The target was a YdhG-like domain-containing protein from Vibrio.

Target sequence: MQYDLDVRSDHKTLFLLIRRILIEDFKLLETRKQRITSYSTPNGGVCHMRTTKSGVDIGFLKGIHMIDTYNKLTGTGKVMRVLSIKDAELKIIIHYLSQAIKISTTTR

Starting nanobody, numbered sequentially along the chain: QVQLQESGGGLVQAGGSLRLSCTTSGRTSELRTLSWFRQAPGEEREFVGAIIWRYDITDYADSVKGRFTISRDNAKNTFYLQMNSLKTEDTAVYYCAASDIPNFEGRDDVDYWGQGTQVTVSS

Co-folded model of the target and the binder:
């Protein structure tokens, strides 16, 4: 499982911090899949997360609807956008996470 | 259920200072965000600032950055809005708000509202 790699990564501390925010503060349901860990509400998927060589990537499943306030979203797909995180900039991370959850509750 | 009670509103001269208080009670262990909003007559309620209390992270609307400061007193379940260098444009009803999730911006994601306290800044 990708989760087993993430908790042994050089970036495990950042991964586990963001995971705590997703589960304990945003109350998302975690689903561990072979290649990714997904986070959802009863209304559907919000994001997925994994470690990389450089840090932690969060993929927002409805990212096209997000406002990129800090110019940190990447991706050219139709709906998904990615936030690549190297440091625990919690203010920025929380701004993107709160938008993603709002979008998941207001758009189907 | 959570109850929010504002106090400290009133009349103040432009350039002056005022501190608002918000006392929280009830099932407060699930709260993640404490925030201030304001509403001038004929306008929509707008975001002023918020604190994510678990991490002590604050953010503010651009119109108040550098003038307003949010703080809290964990021992008293109270948080404050310190308003300095007040302008007549700051005249509004100020609302304390709380959310069960981290949230810096969204009034639509507010779970609990206070009743409001009037702040009037005279020239």
């Amino acid at each position: 499982m990708q989760y087993d790699l993430d908790v042994r990564s050089d970036h495990k501390t950042l991964f586990l911090l963001i995971r705590r925010i997703l589960i304990e503060d945003f109350k998302l349901l975690e689903t561990r899949k072979q290649r990714i860990t997904s986070y959802s509400t009863p209304n559907g998927g919000v994001c997925h997360m994994r470690t990389t060589k450089s840090g932690v990537d969060i993929g927002f499943l409805k990212g096209i609807h997000m406002i990129d306030t800090y110019n940190k979203l990447t991706g050219t797909g139709k709906v998904m956008r990615v936030l690549s995180i190297k440091d625990a900039e919690l203010k920025i991370i929380i701004h993107y996470l709160s938008q993603a959850i709002k979008i998941s509750t207001t758009t189907r | 259920q959570v109850q929010l009670q504002e106090s400290g509103g009133g009349l103040v001269q432009a350039g002056g200072s005022l501190r608002l208080s918000c006392t929280t009670s009830g099932r407060t262990s699930e709260l993640r965000t404490l925030s201030w909003f304001r509403q001038a007559p004929g306008e929509e309620r707008e975001f002023v600032g918020a604190i994510i209390w678990r991490y002590d992270i604050t953010d503010y609307a651009d119109s108040v950055k550098g003038r307003f400061t949010i703080s809290r007193d964990n021992a008293k379940n109270t948080f404050y809005l310190q308003m300095n260098s007040l302008k007549t444009e700051d005249t509004a009803v100020y609302y304390c708000a709380a959310s069960d999730i981290p949230n810096f911006e969204g009034r639509d994601d507010v779970d609990y509202w206070g009743q409001g306290t009037q702040v009037t800044v005279s020239s």

All structures and binding effects described here came from computation, not measurement.

In trial 1, I57L/D100K was evaluated for its effect on binding, and the prediction was favorable. In the binder's CDR2, Ile57 had rested against target Leu90 and Lys91, whereas Leu57 kept only Leu90. In CDR3, Lys100 gave up a backbone hydrogen bond to target Lys27 and just grazed Asp25. Binder Ile52 also gained contact with target Ile94. Removing a negative charge near Asp25 may have helped, although neither substitution was tested alone. This variant became the template.

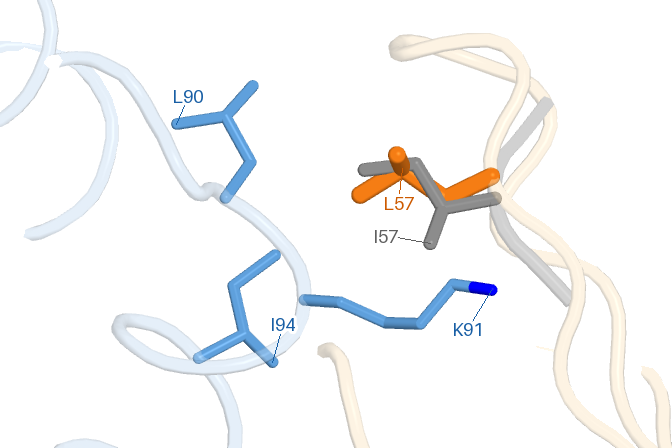
I57L is shown with the old side chain in gray, the new one in orange, and target Leu90, Lys91 and Ile94 in blue. Only one of the repeated predictions is pictured each time, with dashes for its possible hydrogen bonds; a bond that most other predictions lack is treated as absent in the text.

Under S99L/F104L, in trial 2, predicted binding was better. Binder position 99 had no lasting contact with the target as either serine or leucine. Leu104 lay against target Lys91, as the larger Phe104 had, while binder Asp59 loosened its contact with that lysine. These contacts did not explain the gain. Both substitutions were carried into the template.

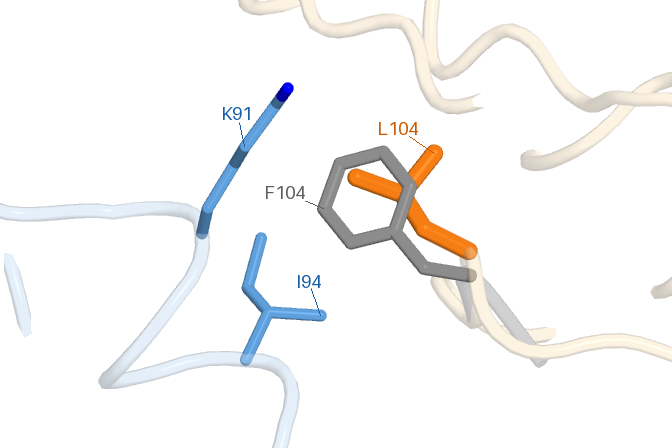
F104L is shown beside target Lys91 and Ile94.

The I101L/D109G variant of trial 3 was predicted to bind about as strongly as the template. Leucine at binder position 101 preserved the hydrophobic contact with target Phe26, and Gly109 removed only a glancing contact with target Lys102. Binder Asn103 also came away from target Ser98, apparently at little cost. The template stayed as it was.

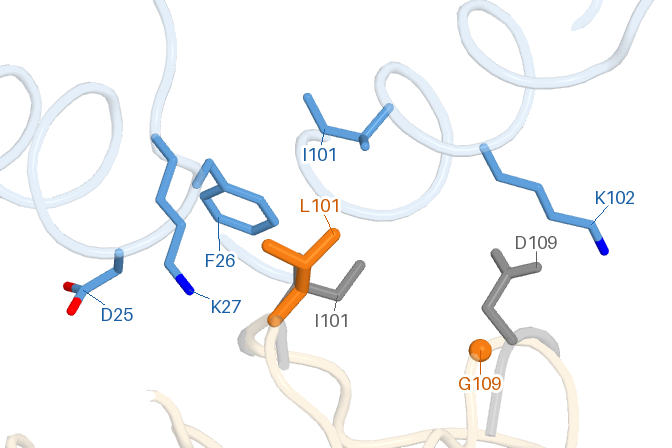
I101L/D109G is shown with target Asp25, Phe26, Lys27, Ile101 and Lys102.

Under the I101V/D109Y variant of trial 4, the interaction was expected to be essentially unaffected. The smaller Val101 still reached target Phe26, and Tyr109 lay against target Ser98 and Lys102. Binder Asn103 traded packing for a hydrogen bond to Ser98, while binder Asp108 traded its salt bridge with Lys102 for a backbone hydrogen bond. Gains and losses may have cancelled, and neither substitution was kept.

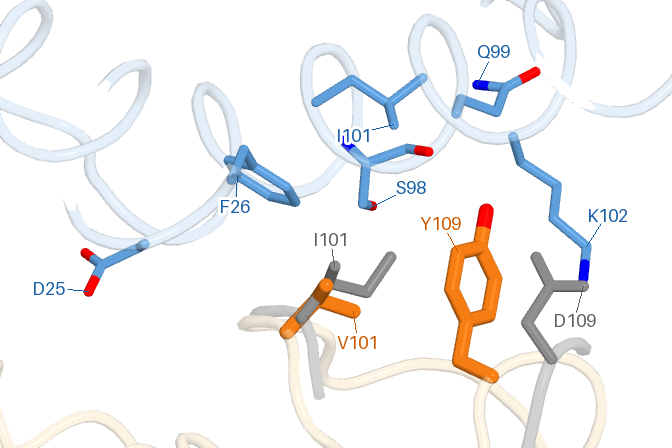
I101V/D109Y is shown with target Asp25, Phe26, Ser98, Gln99, Ile101 and Lys102.

From what the model said, R32K/D59S in trial 5 likely diminished binding. In CDR1, Arg32 had lain against target Asp25, formed a salt bridge with it and hydrogen-bonded to the backbone of target Glu24. Of these, Lys32 kept only the salt bridge, and it remained near the like charge of target Lys27. Ser59 lost a faint contact with target Lys91. Arginine's broad guanidinium group can engage several partners at once, which lysine plausibly could not match.

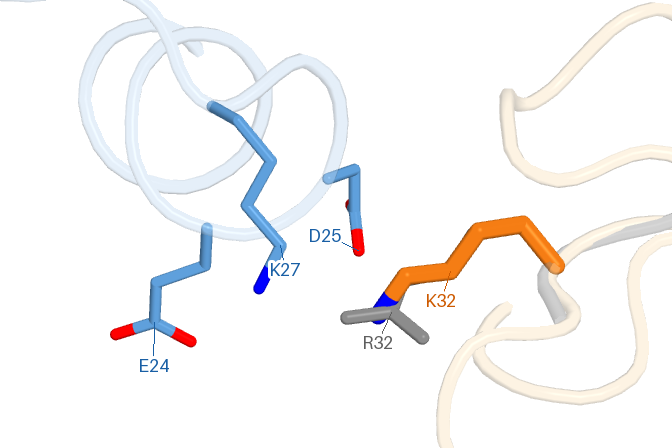
R32K is shown beside target Glu24, Asp25 and Lys27.

Trial 6, I101V/L104I, gave a worse predicted binder. Val101 maintained contact with target Phe26, but Ile104 hardly reached target Lys91. Binder Thr58 lost its backbone hydrogen bond to that lysine, although binder Asp59 gained a salt bridge to it. Because Val101 had been tolerated in trial 4, suspicion fell on Ile104, whose branch next to the backbone may have fitted poorly.

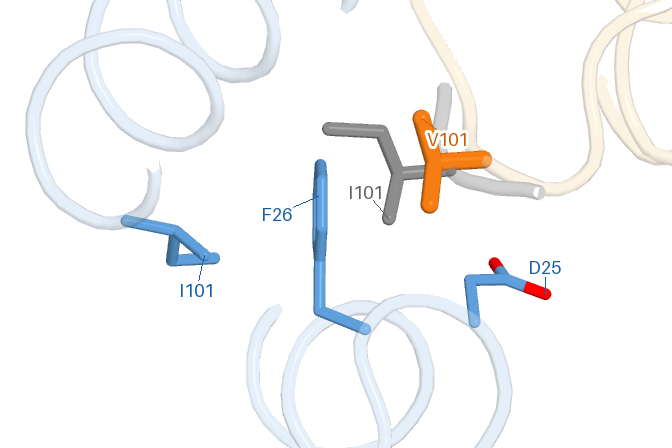
I101V is shown with target Asp25, Phe26 and Ile101.

In trial 7, L57Q/E105I was evaluated, and the prediction for binding was strongly unfavorable. The polar Gln57 left target Leu90 for Lys91, and the backbone hydrogen bond from binder Thr58 disappeared. Ile105 could not replace the hydrogen bond from Glu105 to target His95 and only brushed that residue. A hydrophobic contact and a polar one had each been given the opposite chemistry, so either substitution could have been costly.

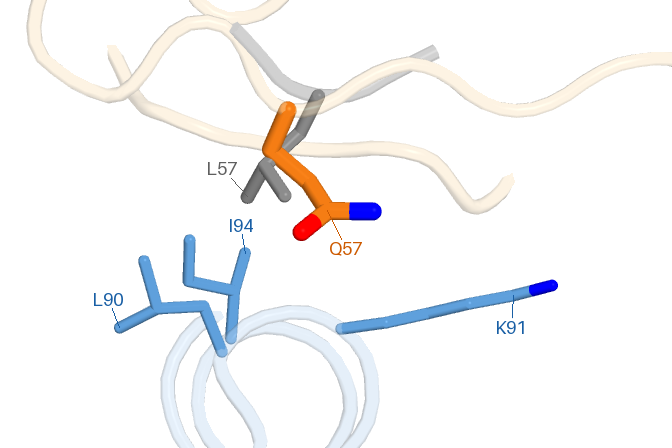
L57Q is shown beside target Leu90, Lys91 and Ile94.

Under R32K/N103Y, in trial 8, computed binding was far worse. This time Lys32 lost all of arginine's contacts with target Glu24 and Asp25 while staying near the positive Lys27. The bulky Tyr103 kept the contact with target Ser98 and extended to Lys102, but binder Asp108 lost its salt bridge there. The added packing, and a new salt bridge from binder Asp59 to target Lys91, apparently could not compensate.

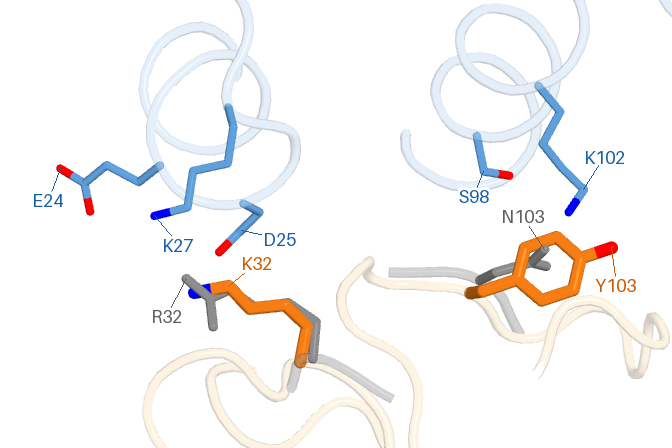
R32K/N103Y is shown with target Glu24, Asp25, Lys27, Ser98 and Lys102.

The I52M/R54S variant of trial 9 was predicted to bind much less strongly. In CDR2, Ile52 had rested on target Ile94, and Arg54 had formed salt bridges with target Glu24 and Asp25. Neither the flexible methionine nor the short, uncharged serine held a steady contact. Binder Ile101, Asn103 and Leu104 also lost their packing, suggesting that the disturbance had spread to CDR3.

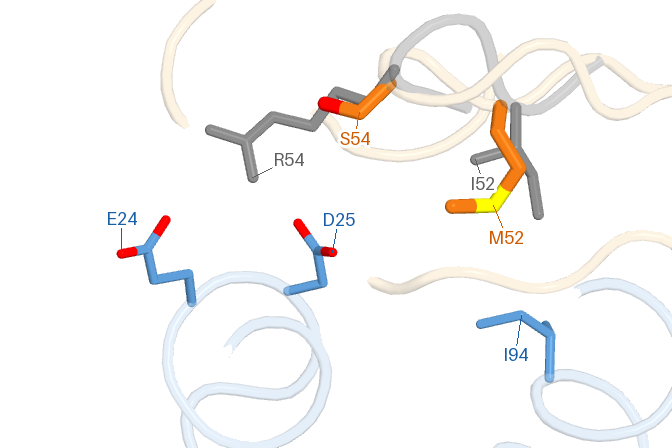
I52M/R54S is shown with target Glu24, Asp25 and Ile94.

Under the L57M/N103S variant of trial 10, the modelled interaction was disfavored. Met57 reached beyond target Leu90 to Lys91 and Ile94, but binder Thr58 lost its backbone hydrogen bond to Lys91. The shorter Ser103 only skimmed target Ile94 and Ser98, where Asn103 had sat against the latter. Touching more residues from position 57 was thus no guarantee of a better design.

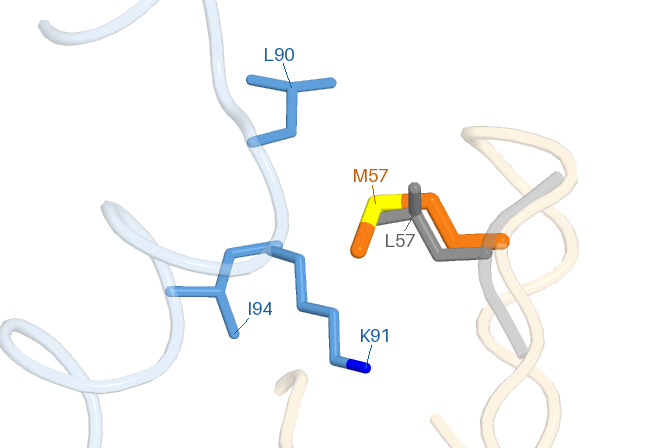
L57M is shown beside target Leu90, Lys91 and Ile94.

According to the model, D59Y/K100N in trial 11 likely weakened binding. Tyr59 leaned on target Lys91, which Asp59 had scarcely reached, while the hydrogen bond from binder Thr58 to that lysine was lost. Asn100 grazed target Asp25 as Lys100 had, but without a complementary charge. Either the rearrangement around Lys91 or the missing charge might have been responsible.

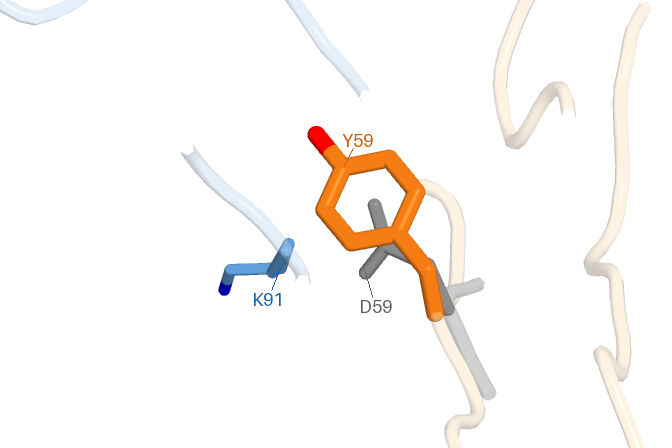
D59Y is shown beside target Lys91.

Trial 12, L57I/I101W, gave a much worse predicted binder. Restoring Ile57 brought back its contacts with target Leu90 and Lys91. Binder Trp101 touched both Phe26 and the target's own Ile101, while binder Asn103 came off target Ser98. The large indole may have displaced CDR3, and the reversion may have undone part of the gain from trial 1, but the contacts did not readily explain so large a drop.

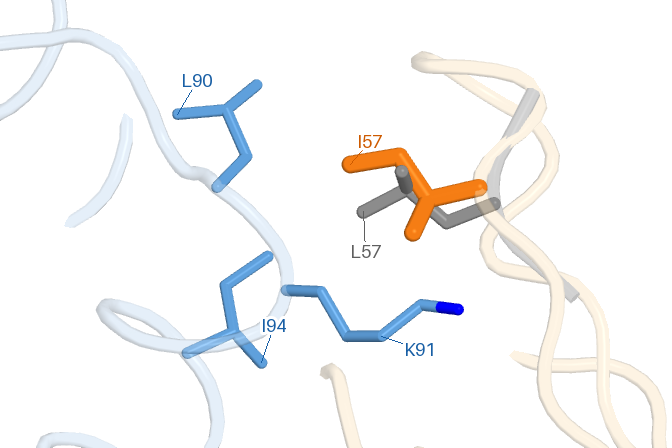
L57I is shown beside target Leu90, Lys91 and Ile94.

In trial 13, R32N/I101Y was assessed for its effect on binding, and the computed verdict was unfavorable. Short and neutral, Asn32 lost the salt bridge to target Asp25 and the hydrogen bond to Glu24, retaining just a marginal touch on Asp25. Tyr101 still met target Phe26, although binder Asn103 again left target Ser98. Losing arginine's polar contacts offered the simplest explanation, but the larger ring could also have contributed.

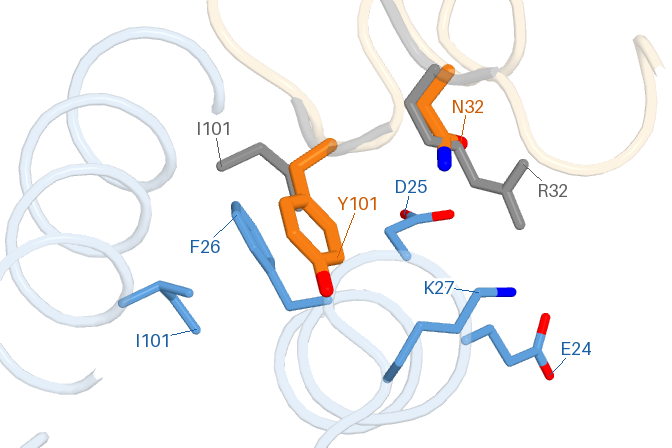
R32N/I101Y is shown with target Glu24, Asp25, Phe26, Lys27 and Ile101.

Under Y55V/K100H, in trial 14, predicted binding was about the same. In CDR2, Val55 retained tyrosine's hydrophobic contacts with target Ile21 and Leu90 but lost the packing and hydrogen bond with Asp25. His100 made a backbone hydrogen bond to target Lys27. At target Lys91, a salt bridge from binder Asp59 appeared as the bond from binder Thr58 vanished. The lost hydrogen bonds therefore seemed replaceable in this setting. The template was retained.

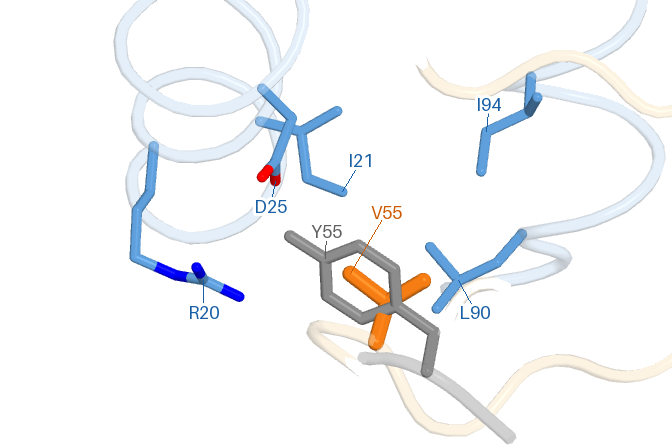
Y55V is shown with target Arg20, Ile21, Asp25, Leu90 and Ile94.

The Y55H/I101G variant of trial 15 was expected to bind far less strongly. His55 preserved most of tyrosine's role, contacting target Ile21 and Leu90 and hydrogen-bonding to Asp25. Gly101, however, had no side chain to offer target Phe26, and binder Asn103 lost its hold on target Ser98. The missing hydrophobic contact, perhaps with a more flexible CDR3, was the likelier cause.

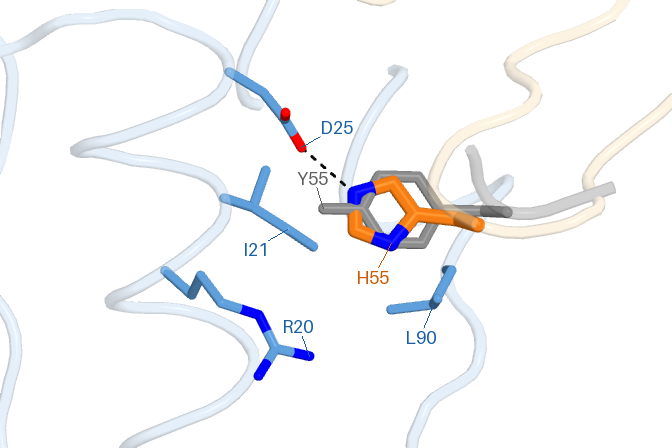
Y55H is shown with target Arg20, Ile21, Asp25 and Leu90.

Under the D59Y/P102V variant of trial 16, the interaction was predicted to be strongly disfavored. Tyr59 spread across target Lys91, Ile94 and His95 and hydrogen-bonded to the Lys91 backbone. Val102 kept proline's contacts with target Asp25 and Phe26 and added a backbone hydrogen bond to Asp25, but lost Ile94. Binder Ile101 shifted from target Phe26 to Lys27, and binder Leu104 from target Lys91 to Ser98. Proline's rigid ring may have been holding these neighbors in place.

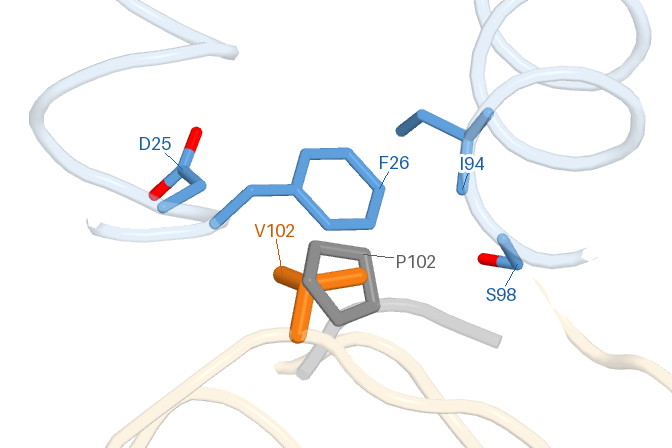
P102V is shown with target Asp25, Phe26, Ile94 and Ser98.

From what the model said, K100N/P102H in trial 17 likely diminished binding greatly. In the template, Lys100 had brushed target Asp25, and Pro102 had nestled among target Asp25, Phe26 and Ile94. The variant could not be placed reliably on the target, so its contacts were unknown. A poor fit of histidine in proline's compact site was plausible, but remained an inference.

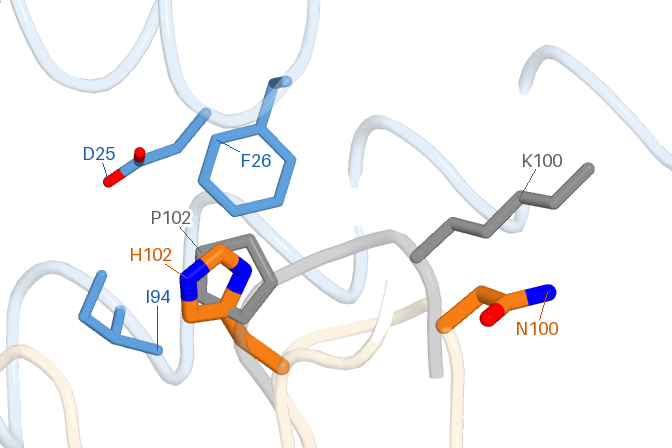
K100N/P102H is shown with target Asp25, Phe26 and Ile94.

Trial 18, R32K/E105Y, gave a far worse binder in the prediction. Lys32 lost the contacts with target Glu24 and Asp25 and stayed near the like charge of Lys27. Tyr105 gave up the hydrogen bond to target His95 for a slight touch on target Tyr70. Polar links had been lost from both CDR1 and CDR3, probably outweighing a new salt bridge between binder Asp59 and target Lys91.

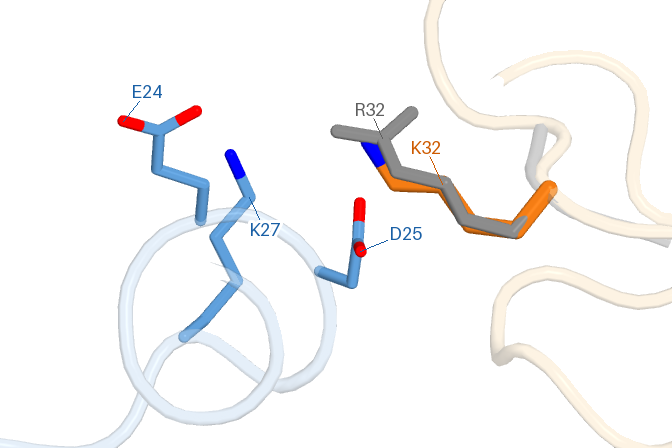
R32K is shown beside target Glu24, Asp25 and Lys27.

In trial 19, Y55T/T58S was evaluated, and the predicted effect on binding was unfavorable. Ser58 maintained the hydrogen bond to target Lys91, as suited a bond made through the backbone. Thr55 lost tyrosine's contacts with target Ile21, Asp25 and Leu90, and binder Arg32 lost its salt bridge to Asp25. Since the similarly shaped valine had held on to Ile21 and Leu90, threonine's hydroxyl may have been a poor match for that hydrophobic patch.

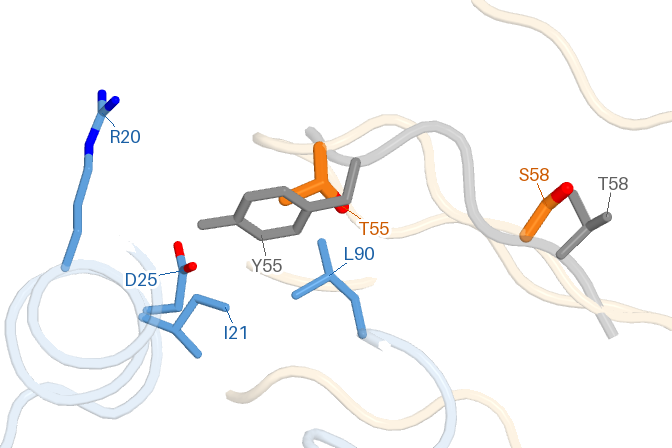
Y55T/T58S is shown with target Arg20, Ile21, Asp25 and Leu90.

The best design overall was the template established in trial 2, carrying I57L/S99L/D100K/F104L. It was predicted to bind far better than the starting nanobody, and its interface was modelled with confidence.

Final sequence: QVQLQESGGGLVQAGGSLRLSCTTSGRTSELRTLSWFRQAPGEEREFVGAIIWRYDLTDYADSVKGRFTISRDNAKNTFYLQMNSLKTEDTAVYYCAALKIPNLEGRDDVDYWGQGTQVTVSS

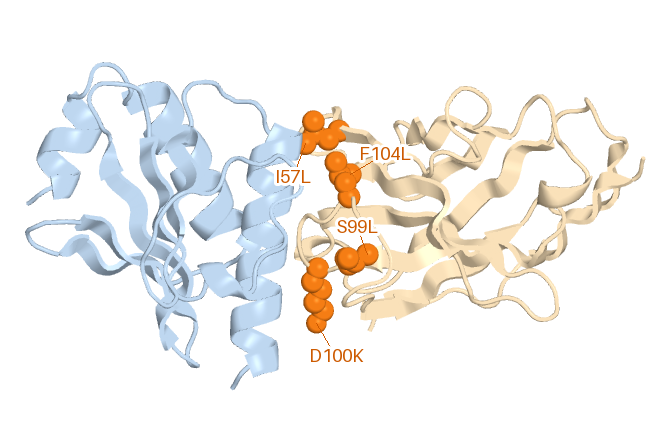
The whole final complex is shown with the target in pale blue, the binder in pale orange, and the side chains that differ from the start as orange spheres.

The predictions favored a binder that combined charge pairing with compact hydrophobic packing on the target's helices. Target Glu24 and Asp25 were best served by arginines at binder positions 32 and 54, and every variant with Lys32 fared worse. Binder Ile52 and Leu57 covered target Ile94 and Leu90, while position 55 appeared to need a side chain that packed against target Ile21 and Leu90, as tyrosine and valine did. In CDR3, the preference was for a medium aliphatic residue at 101 against target Phe26, proline at 102, and leucine at 104 against target Lys91. Binder Asn103, Glu105 and Asp108 supplied polar partners for target Ser98, His95 and Lys102, respectively, whereas position 109 was permissive.

Because substitutions came in pairs, these preferences remained inferences. Taken together, the predictions argued against removing the arginines, replacing Pro102 or Glu105, putting glycine or a large aromatic at binder position 101, and introducing threonine at 55 or glutamine at 57. They favored preserving the existing fit over adding contacts with bulkier side chains.